Nanobody mutations against an endonuclease

Target, endonuclease: MPDFVLIKKDGSKMYLELKGRFTASDRVKMKRIKKCYPTLDIRMVFQMGTNRITKVSKTTYMQWCAKEGILAYDCKGKPAHIPTEWLEELR

Starting nanobody (VHH, numbered sequentially along the chain): EVQLVESGGGLVQPGRSLTLSCAASGSISGIDLMGWYRQAPGKQRELVAAIILDILNYADSVKGRFTISRDNAKNSIYLQMNSLRPEDTALYYCARLGHVDNFRLYWGQGTQVTVSS

The predicted pose of the binder on its target:
Amino acid sequence: MPDFVLIKKDGSKMYLELKGRFTASDRVKMKRIKKCYPTLDIRMVFQMGTNRITKVSKTTYMQWCAKEGILAYDCKGKPAHIPTEWLEELR
Amino acid sequence: EVQLVESGGGLVQPGRSLTLSCAASGSISGIDLMGWYRQAPGKQRELVAAIILDILNYADSVKGRFTISRDNAKNSIYLQMNSLRPEDTALYYCARLGHVDNFRLYWGQGTQVTVSS
Repeated sequence: MPDFVLIKKDGSKMYLELKGRFTASDRVKMKRIKKCYPTLDIRMVFQMGTNRITKVSKTTYMQWCAKEGILAYDCKGKPAHIPTEWLEELR
Repeated sequence: EVQLVESGGGLVQPGRSLTLSCAASGSISGIDLMGWYRQAPGKQRELVAAIILDILNYADSVKGRFTISRDNAKNSIYLQMNSLRPEDTALYYCARLGHVDNFRLYWGQGTQVTVSS
């Protein structure tokens, strides 16, 4: 279940999933969600989006999400927040 | 570790009002997202109202009847519930974004609101 549900201007929902660690299990779950519910507006909010998906991979959490077509935001170690562009969708 | 304690629930007749309070154990002045969610028996937890910075975000079912507010000095958020209906009966949870090291939502244990004749 997504961590936070918000209502966009048009009445549709924005789902936020907050992650400090983005595990292989999480990535499988996200792929399944996008496959089964391609119109679901689910977005990732990472504590440190430049972390790599595995110790040996060069792929970051942000890069993985971009490749998979998942909107994501990197808080860069700051307190959890969402970007201004997403806030404007809620106004 | 942040704790959230809800209060103000109770049994009320339809058409009446209640104010819910959620007290945080620490400062909330740096928290961008806080809100109220509710869960009725056999249903999924749903949004009631949220504050995102200065944006007030309400579920359609409560617009015009419920008002969310925040008081940083008291480390609290509130939910003013007017014109209560039987379908508002639920366990009401306070939620906030976590802090940097945990990076998840924190949830209170909930306060029960029952609207019945």

All structures and binding effects here are computed, not measured.

1. I55V/N57M/L105F, placed in the starting design, shifts predicted binding sharply for the worse. Beforehand, CDR2 residue I55 rests on the target's helical L87, N57 contacts target I7 and hydrogen-bonds to its backbone, and CDR3 residue L105 covers target D3 and F4. The variant has no reliable bound model. Methionine lacks asparagine's hydrogen-bonding amide, a plausible cost, but this step cannot separate the three mutations. The starting design remains the incumbent.

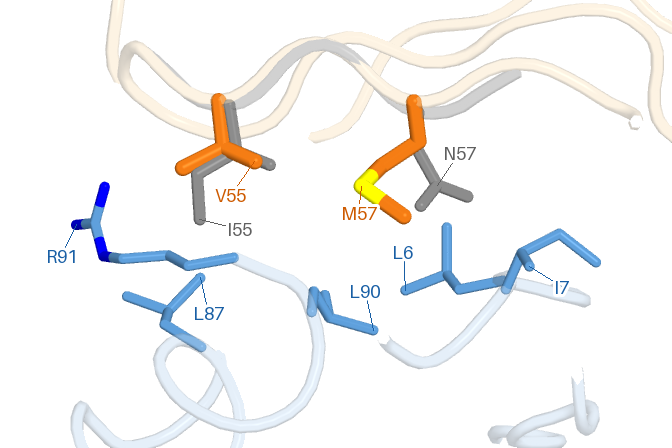
N57M and I55V overlaid on the earlier pose near target I7 and L87, with old side chains gray, new ones orange and target residues blue. Here and below, any dashes link polar atoms that lie close in one sampled model; the text goes by what most predictions agree on, which may be fewer bonds.

2. Entry for L53R/G98A/D101G. Predicted verdict: impaired binder. In CDR2, L53 lies against target L87, whereas R53 here only grazes target T84 and L87. In CDR3, A98 loses glycine's faint contact with target A80, and position 101 stays at the fringe of target Q47. Binder H99 gains contact with target P79, but V100 loses target K78 and its backbone hydrogen bond to target Q47. Removing one glycine and adding another may reshape CDR3, though no mutation is isolated. The incumbent stays.

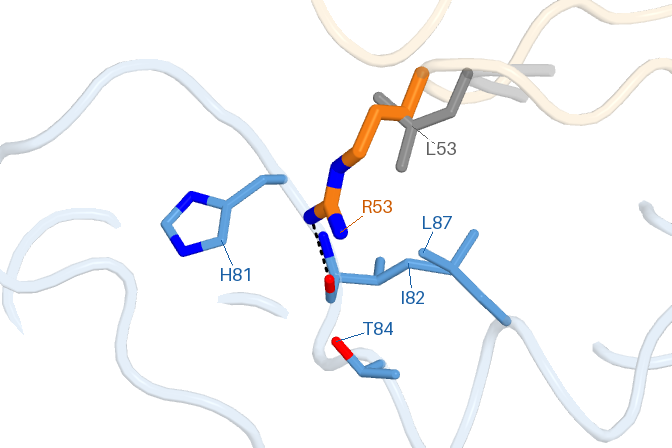
L53R beside target H81, I82, T84 and L87.

3. For predicted binding, L97H is very harmful. L97, in CDR3, nestles against the target's strand residue L18 and loop residue A80. With histidine there, the nanobody cannot be placed with confidence. I infer that the rigid, flat ring fits this space poorly. The mutation is dropped.

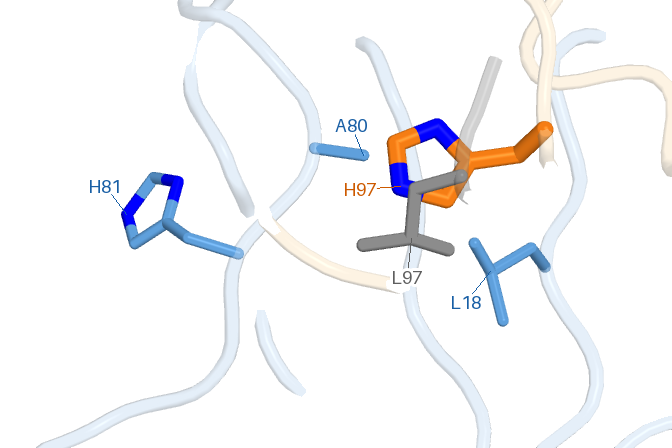
L97H beside target L18, A80 and H81.

4. I'd call A50I a loser for predicted binding. The small CDR2 alanine scarcely reaches target F4 and L6, and isoleucine makes full contact with both. Meanwhile, binder V100 loses target K78. A larger hydrophobic group looks suited to this strand, but its bulk may nudge the nanobody out of its preferred seat. The incumbent keeps A50.

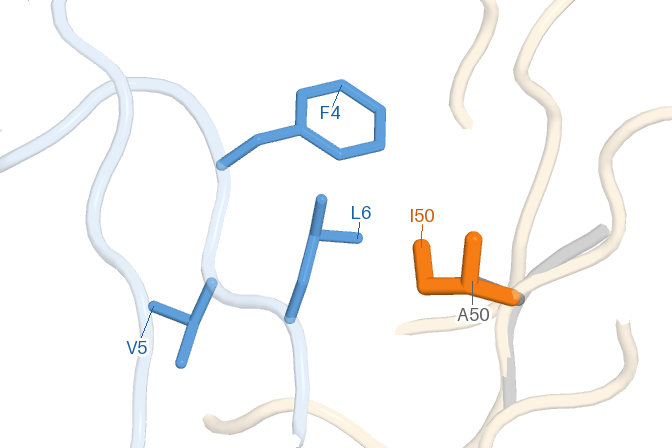
A50I beside target F4, V5 and L6.

5. Following D32L/V100A/D101E, the nanobody is predicted to bind far more weakly. In the incumbent, CDR1 residue D32 skims target A80 and H81, and D101 skims target Q47. V100 does more, contacting target Q47, G77, K78 and P79 and hydrogen-bonding to Q47 through its backbone. No dependable pose emerges for the variant. Trimming valine could cost loop packing, and leucine at 32 could leave a greasy group exposed, but the cause is unresolved. Nothing carries forward.

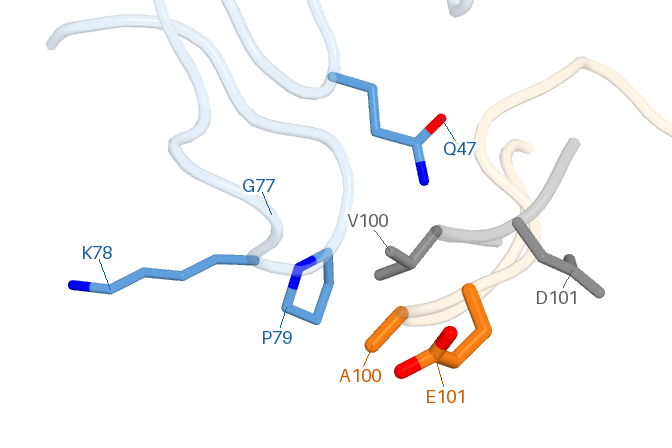
V100A and D101E beside target Q47, G77, K78 and P79.

6. L53R/V100S/L105F, placed in the incumbent, shifts predicted binding favorably. R53 keeps the contact with target L87 and adds a hydrogen bond to the backbone of target I82, as suits a long chain with a polar tip. S100 gives up valine's packing but retains the backbone hydrogen bond to target Q47. F105 still covers target D3 and F4, and its larger ring also reaches target L18. The gains at 53 and 105 may outweigh the lost packing, though the credit belongs to the set. This variant becomes the incumbent.

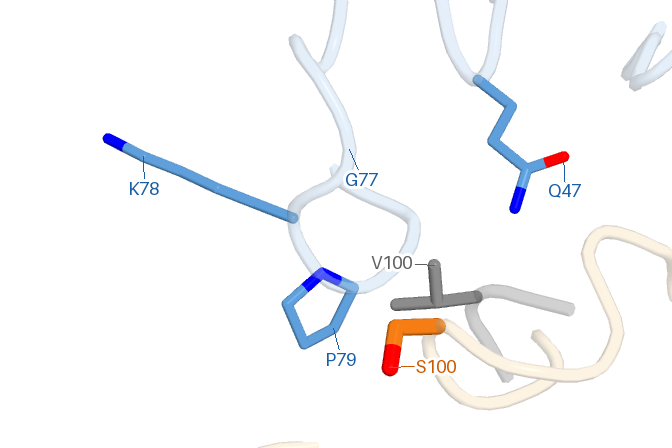
V100S beside target Q47, G77, K78 and P79.

7. Entry for I31N. Predicted verdict: roughly equivalent binder. Neither side chain at this CDR1 position holds a lasting contact with the target, which may be why the change in polarity matters little. Elsewhere, binder I55 gains target L90 and binder L97 gains target H81, while Y37 loses packing against target V5 and I52 loses target L6 and L90. The incumbent keeps I31.

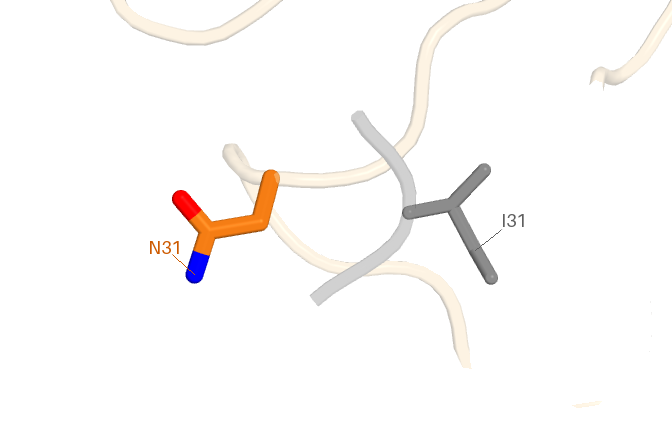
I31N, with the old binder overlaid on the new pose and no target residue near enough to draw.

8. For predicted binding, the reversion R53L is very harmful. In the incumbent, R53 leans on target L87 and hydrogen-bonds to the backbone of target I82. Leucine's side chain cannot make that bond, and the variant yields no trustworthy pose. This isolates arginine as important alongside S100 and F105. Since the starting design does dock with L53, the dependence probably reflects the surrounding sequence. R53 stays.

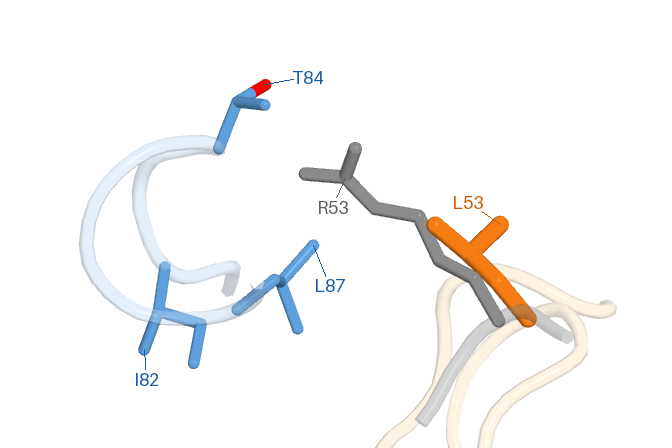
R53L beside target I82, T84 and L87.

9. I'd call G30S/H99L/F105L a predicted loser. Position 30 in CDR1 stays clear of the target. H99 sits against target P79, which L99 only brushes, and L105 keeps target D3 and F4 but falls short of target L18. Binder Y37 also loses packing against target V5, and I52 loses target L90. Thinner CDR3 packing after the removal of both rings is a reasonable explanation. The incumbent is unchanged.

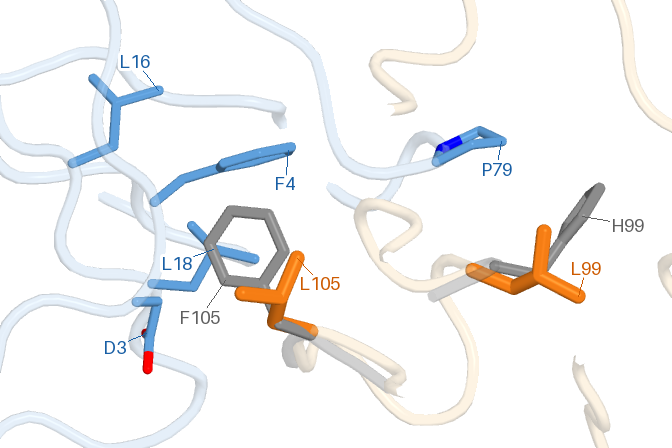
F105L and H99L with target D3, F4, L16, L18 and P79.

10. Following F103L, modelled binding is far weaker. CDR3 residue F103 occupies a pocket formed by target L18, K19, V45, F46, Q47, C75 and A80, where strands and loops meet. The leucine variant has no convincing bound arrangement. Because leucine is also hydrophobic, the pocket appears to need the size and flat shape of the aromatic ring. F103 is retained.

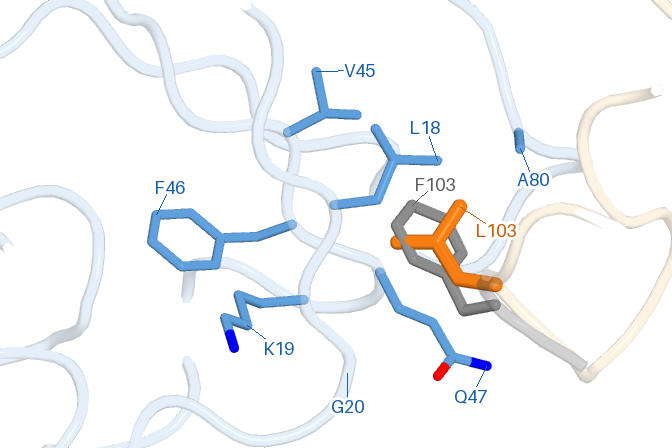
F103L among target L18, K19, V45, F46, Q47 and A80.

11. H99L/S100V/F105L, placed in the incumbent, shifts predicted binding unfavorably. L99 loses target P79, V100 lacks serine's backbone hydrogen bond to target Q47, and L105 again misses target L18. Valine makes that bond in the starting design, so its absence here suggests a changed loop position. H99L/F105L is shared with step 9, which casts suspicion on the pair without singling out either member. The incumbent holds.

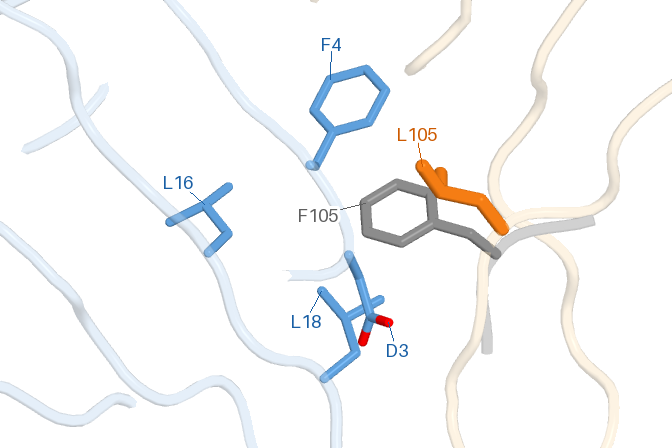
F105L beside target D3, F4, L16 and L18.

12. Entry for R53T/F103M/R104W. Predicted verdict: severely impaired binder. T53 loses target I82 and L87, and M103 leaves its pocket. The pose shifts, and W104 takes up target L18, F46, Q47, C75 and A80, where R104 only grazes L18. Binder D54 gains a salt bridge to target R91, but binder Y37, I52 and F105 lose packing against target V5, L90 and L18, respectively. The pocket seems to attract an aromatic ring, yet filling it from the neighboring position may pull the rest out of register. All three mutations are discarded.

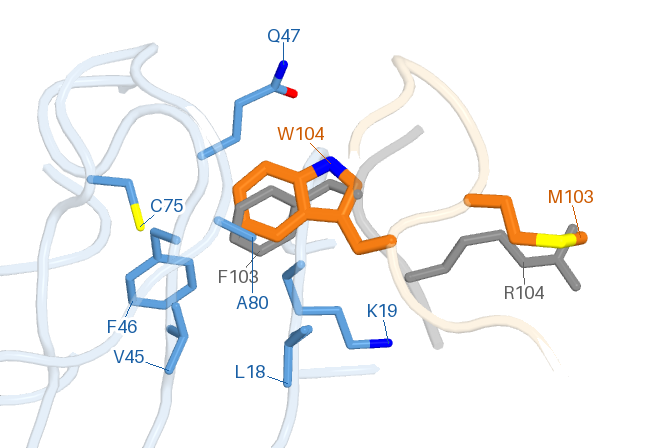
F103M and R104W near target L18, F46, Q47, C75 and A80, with the old binder overlaid on the new pose.

13. For predicted binding, N57L is very harmful. In the incumbent, N57 lies along target L6 and I7 and hydrogen-bonds to the I7 backbone. Leucine is similar in size but nonpolar, and the variant cannot be reliably positioned. The likely lesson is that this strand needs a polar partner for its backbone, despite its hydrophobic side chains. N57 stays.

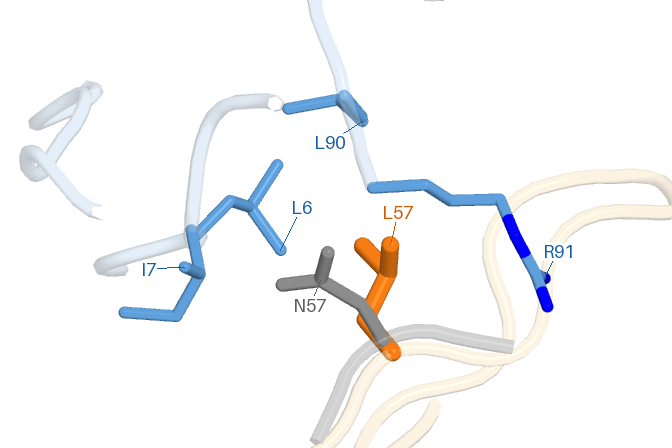
N57L overlaid on the earlier pose near target L6, I7, L90 and R91.

14. I'd call A50I/R53W/I55W a heavy loser for predicted binding. In the incumbent, A50 sits just within reach of target F4 and L6, R53 and I55 share target L87, and R53 bonds to target I82. All three side chains grow bulkier, and no credible pose remains. Two tryptophans may crowd the target helix, but A50I is already unfavorable alone and the useful arginine is also gone. The incumbent stands.

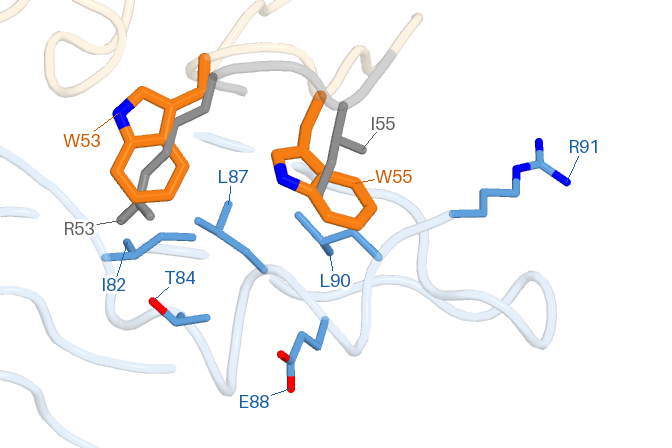
I55W and R53W near target I82, T84, L87 and L90.

15. Following G30E/I31N/D54K, the nanobody is predicted to bind more strongly. None of these CDR1 and CDR2 positions holds a steady target contact before or after. Elsewhere, binder I55 gains target L90, binder L97 gains target H81, and I52 loses target L6 and L90. These shifts also accompany the neutral I31N of step 7, so the contacts do not explain the gain. Redistributed charge or altered loop preferences are possibilities. All three mutations enter the incumbent.

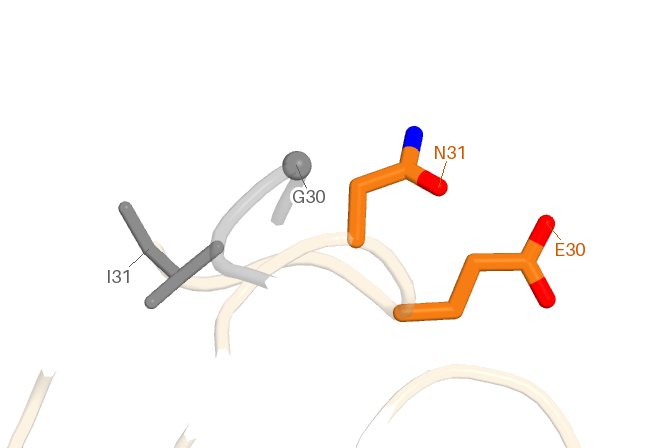
G30E and I31N, with the old binder overlaid on the new pose and no target residue near enough to draw.

16. N57Q/G98A/F105L, placed in the incumbent, shifts predicted binding sharply for the worse. Beforehand, N57 bonds to the backbone of target I7, G98 lightly meets target L18 and A80, and F105 spans target D3, F4, L16 and L18. The variant's placement is too uncertain to read contacts from. Glutamine's extra methylene may misplace the amide, alanine may constrain CDR3, and leucine offers less surface than phenylalanine. Their separate costs are unknown, and none is kept.

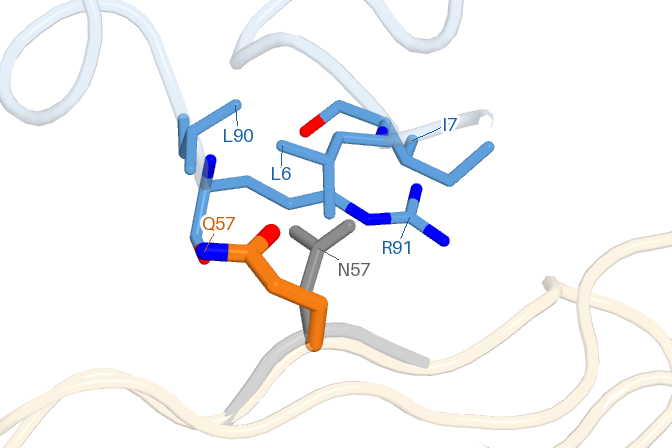
N57Q overlaid on the earlier pose near target L6, I7, L90 and R91.

17. Entry for L97N. Predicted verdict: improved binder. L97 touches target L18, A80 and H81, while N97 keeps only A80. Binder L33 trades target L6 for target I82, and I52 and N57 both gain target L6. I infer that the compact amide lets neighboring loops settle more comfortably. Taken with L97H in step 3, albeit in a different background, this suggests that fit matters more than hydrophobicity here. N97 joins the incumbent.

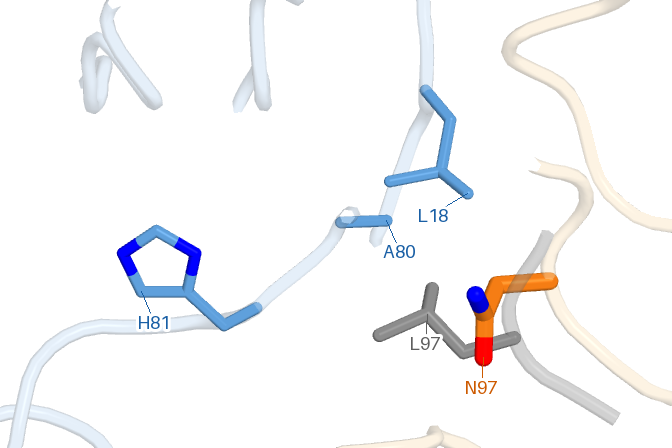
L97N beside target L18, A80 and H81.

The best design overall is the step 17 variant, carrying G30E/I31N/L53R/D54K/L97N/V100S/L105F. It is predicted to bind far better than the start, with a confidently modelled interface.

Final sequence: EVQLVESGGGLVQPGRSLTLSCAASGSISENDLMGWYRQAPGKQRELVAAIIRKILNYADSVKGRFTISRDNAKNSIYLQMNSLRPEDTALYYCARNGHSDNFRFYWGQGTQVTVSS

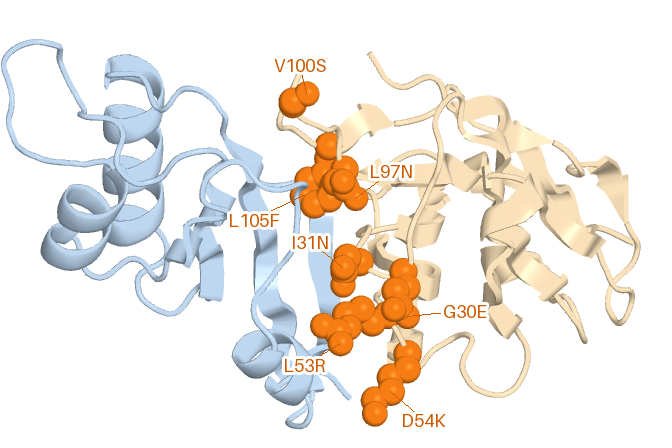
The final complex, with the target pale blue, the binder pale orange and side chains that differ from the start as orange spheres.

The predictions favor two aromatic residues in CDR3: F103 in the pocket around target L18, V45 and F46, and F105 across target F4, L16 and L18, although position 105 is never tested alone. They also favor polar partners for the target's strand backbone, with framework Y37 bonding to target V5 and N57 to target I7. Binder L33, L47 and I52 supply hydrophobic packing along that strand.

At target L87, the favored arrangement is binder I52, R53 and I55. Arginine is preferred to leucine in the step 6 background, though its hydrogen bond to target I82 is absent from the final model. A compact asparagine suits binder position 97, and serine at 100 suffices for the backbone bond to target Q47. Binder E30, N31 and K54 are favored as a group, without direct contact.

The predictions argue against removing the ring at 103, making 57 hydrophobic, putting histidine at 97 or isoleucine at 50, and, less certainly, loading CDR2 with tryptophans beside the target helix.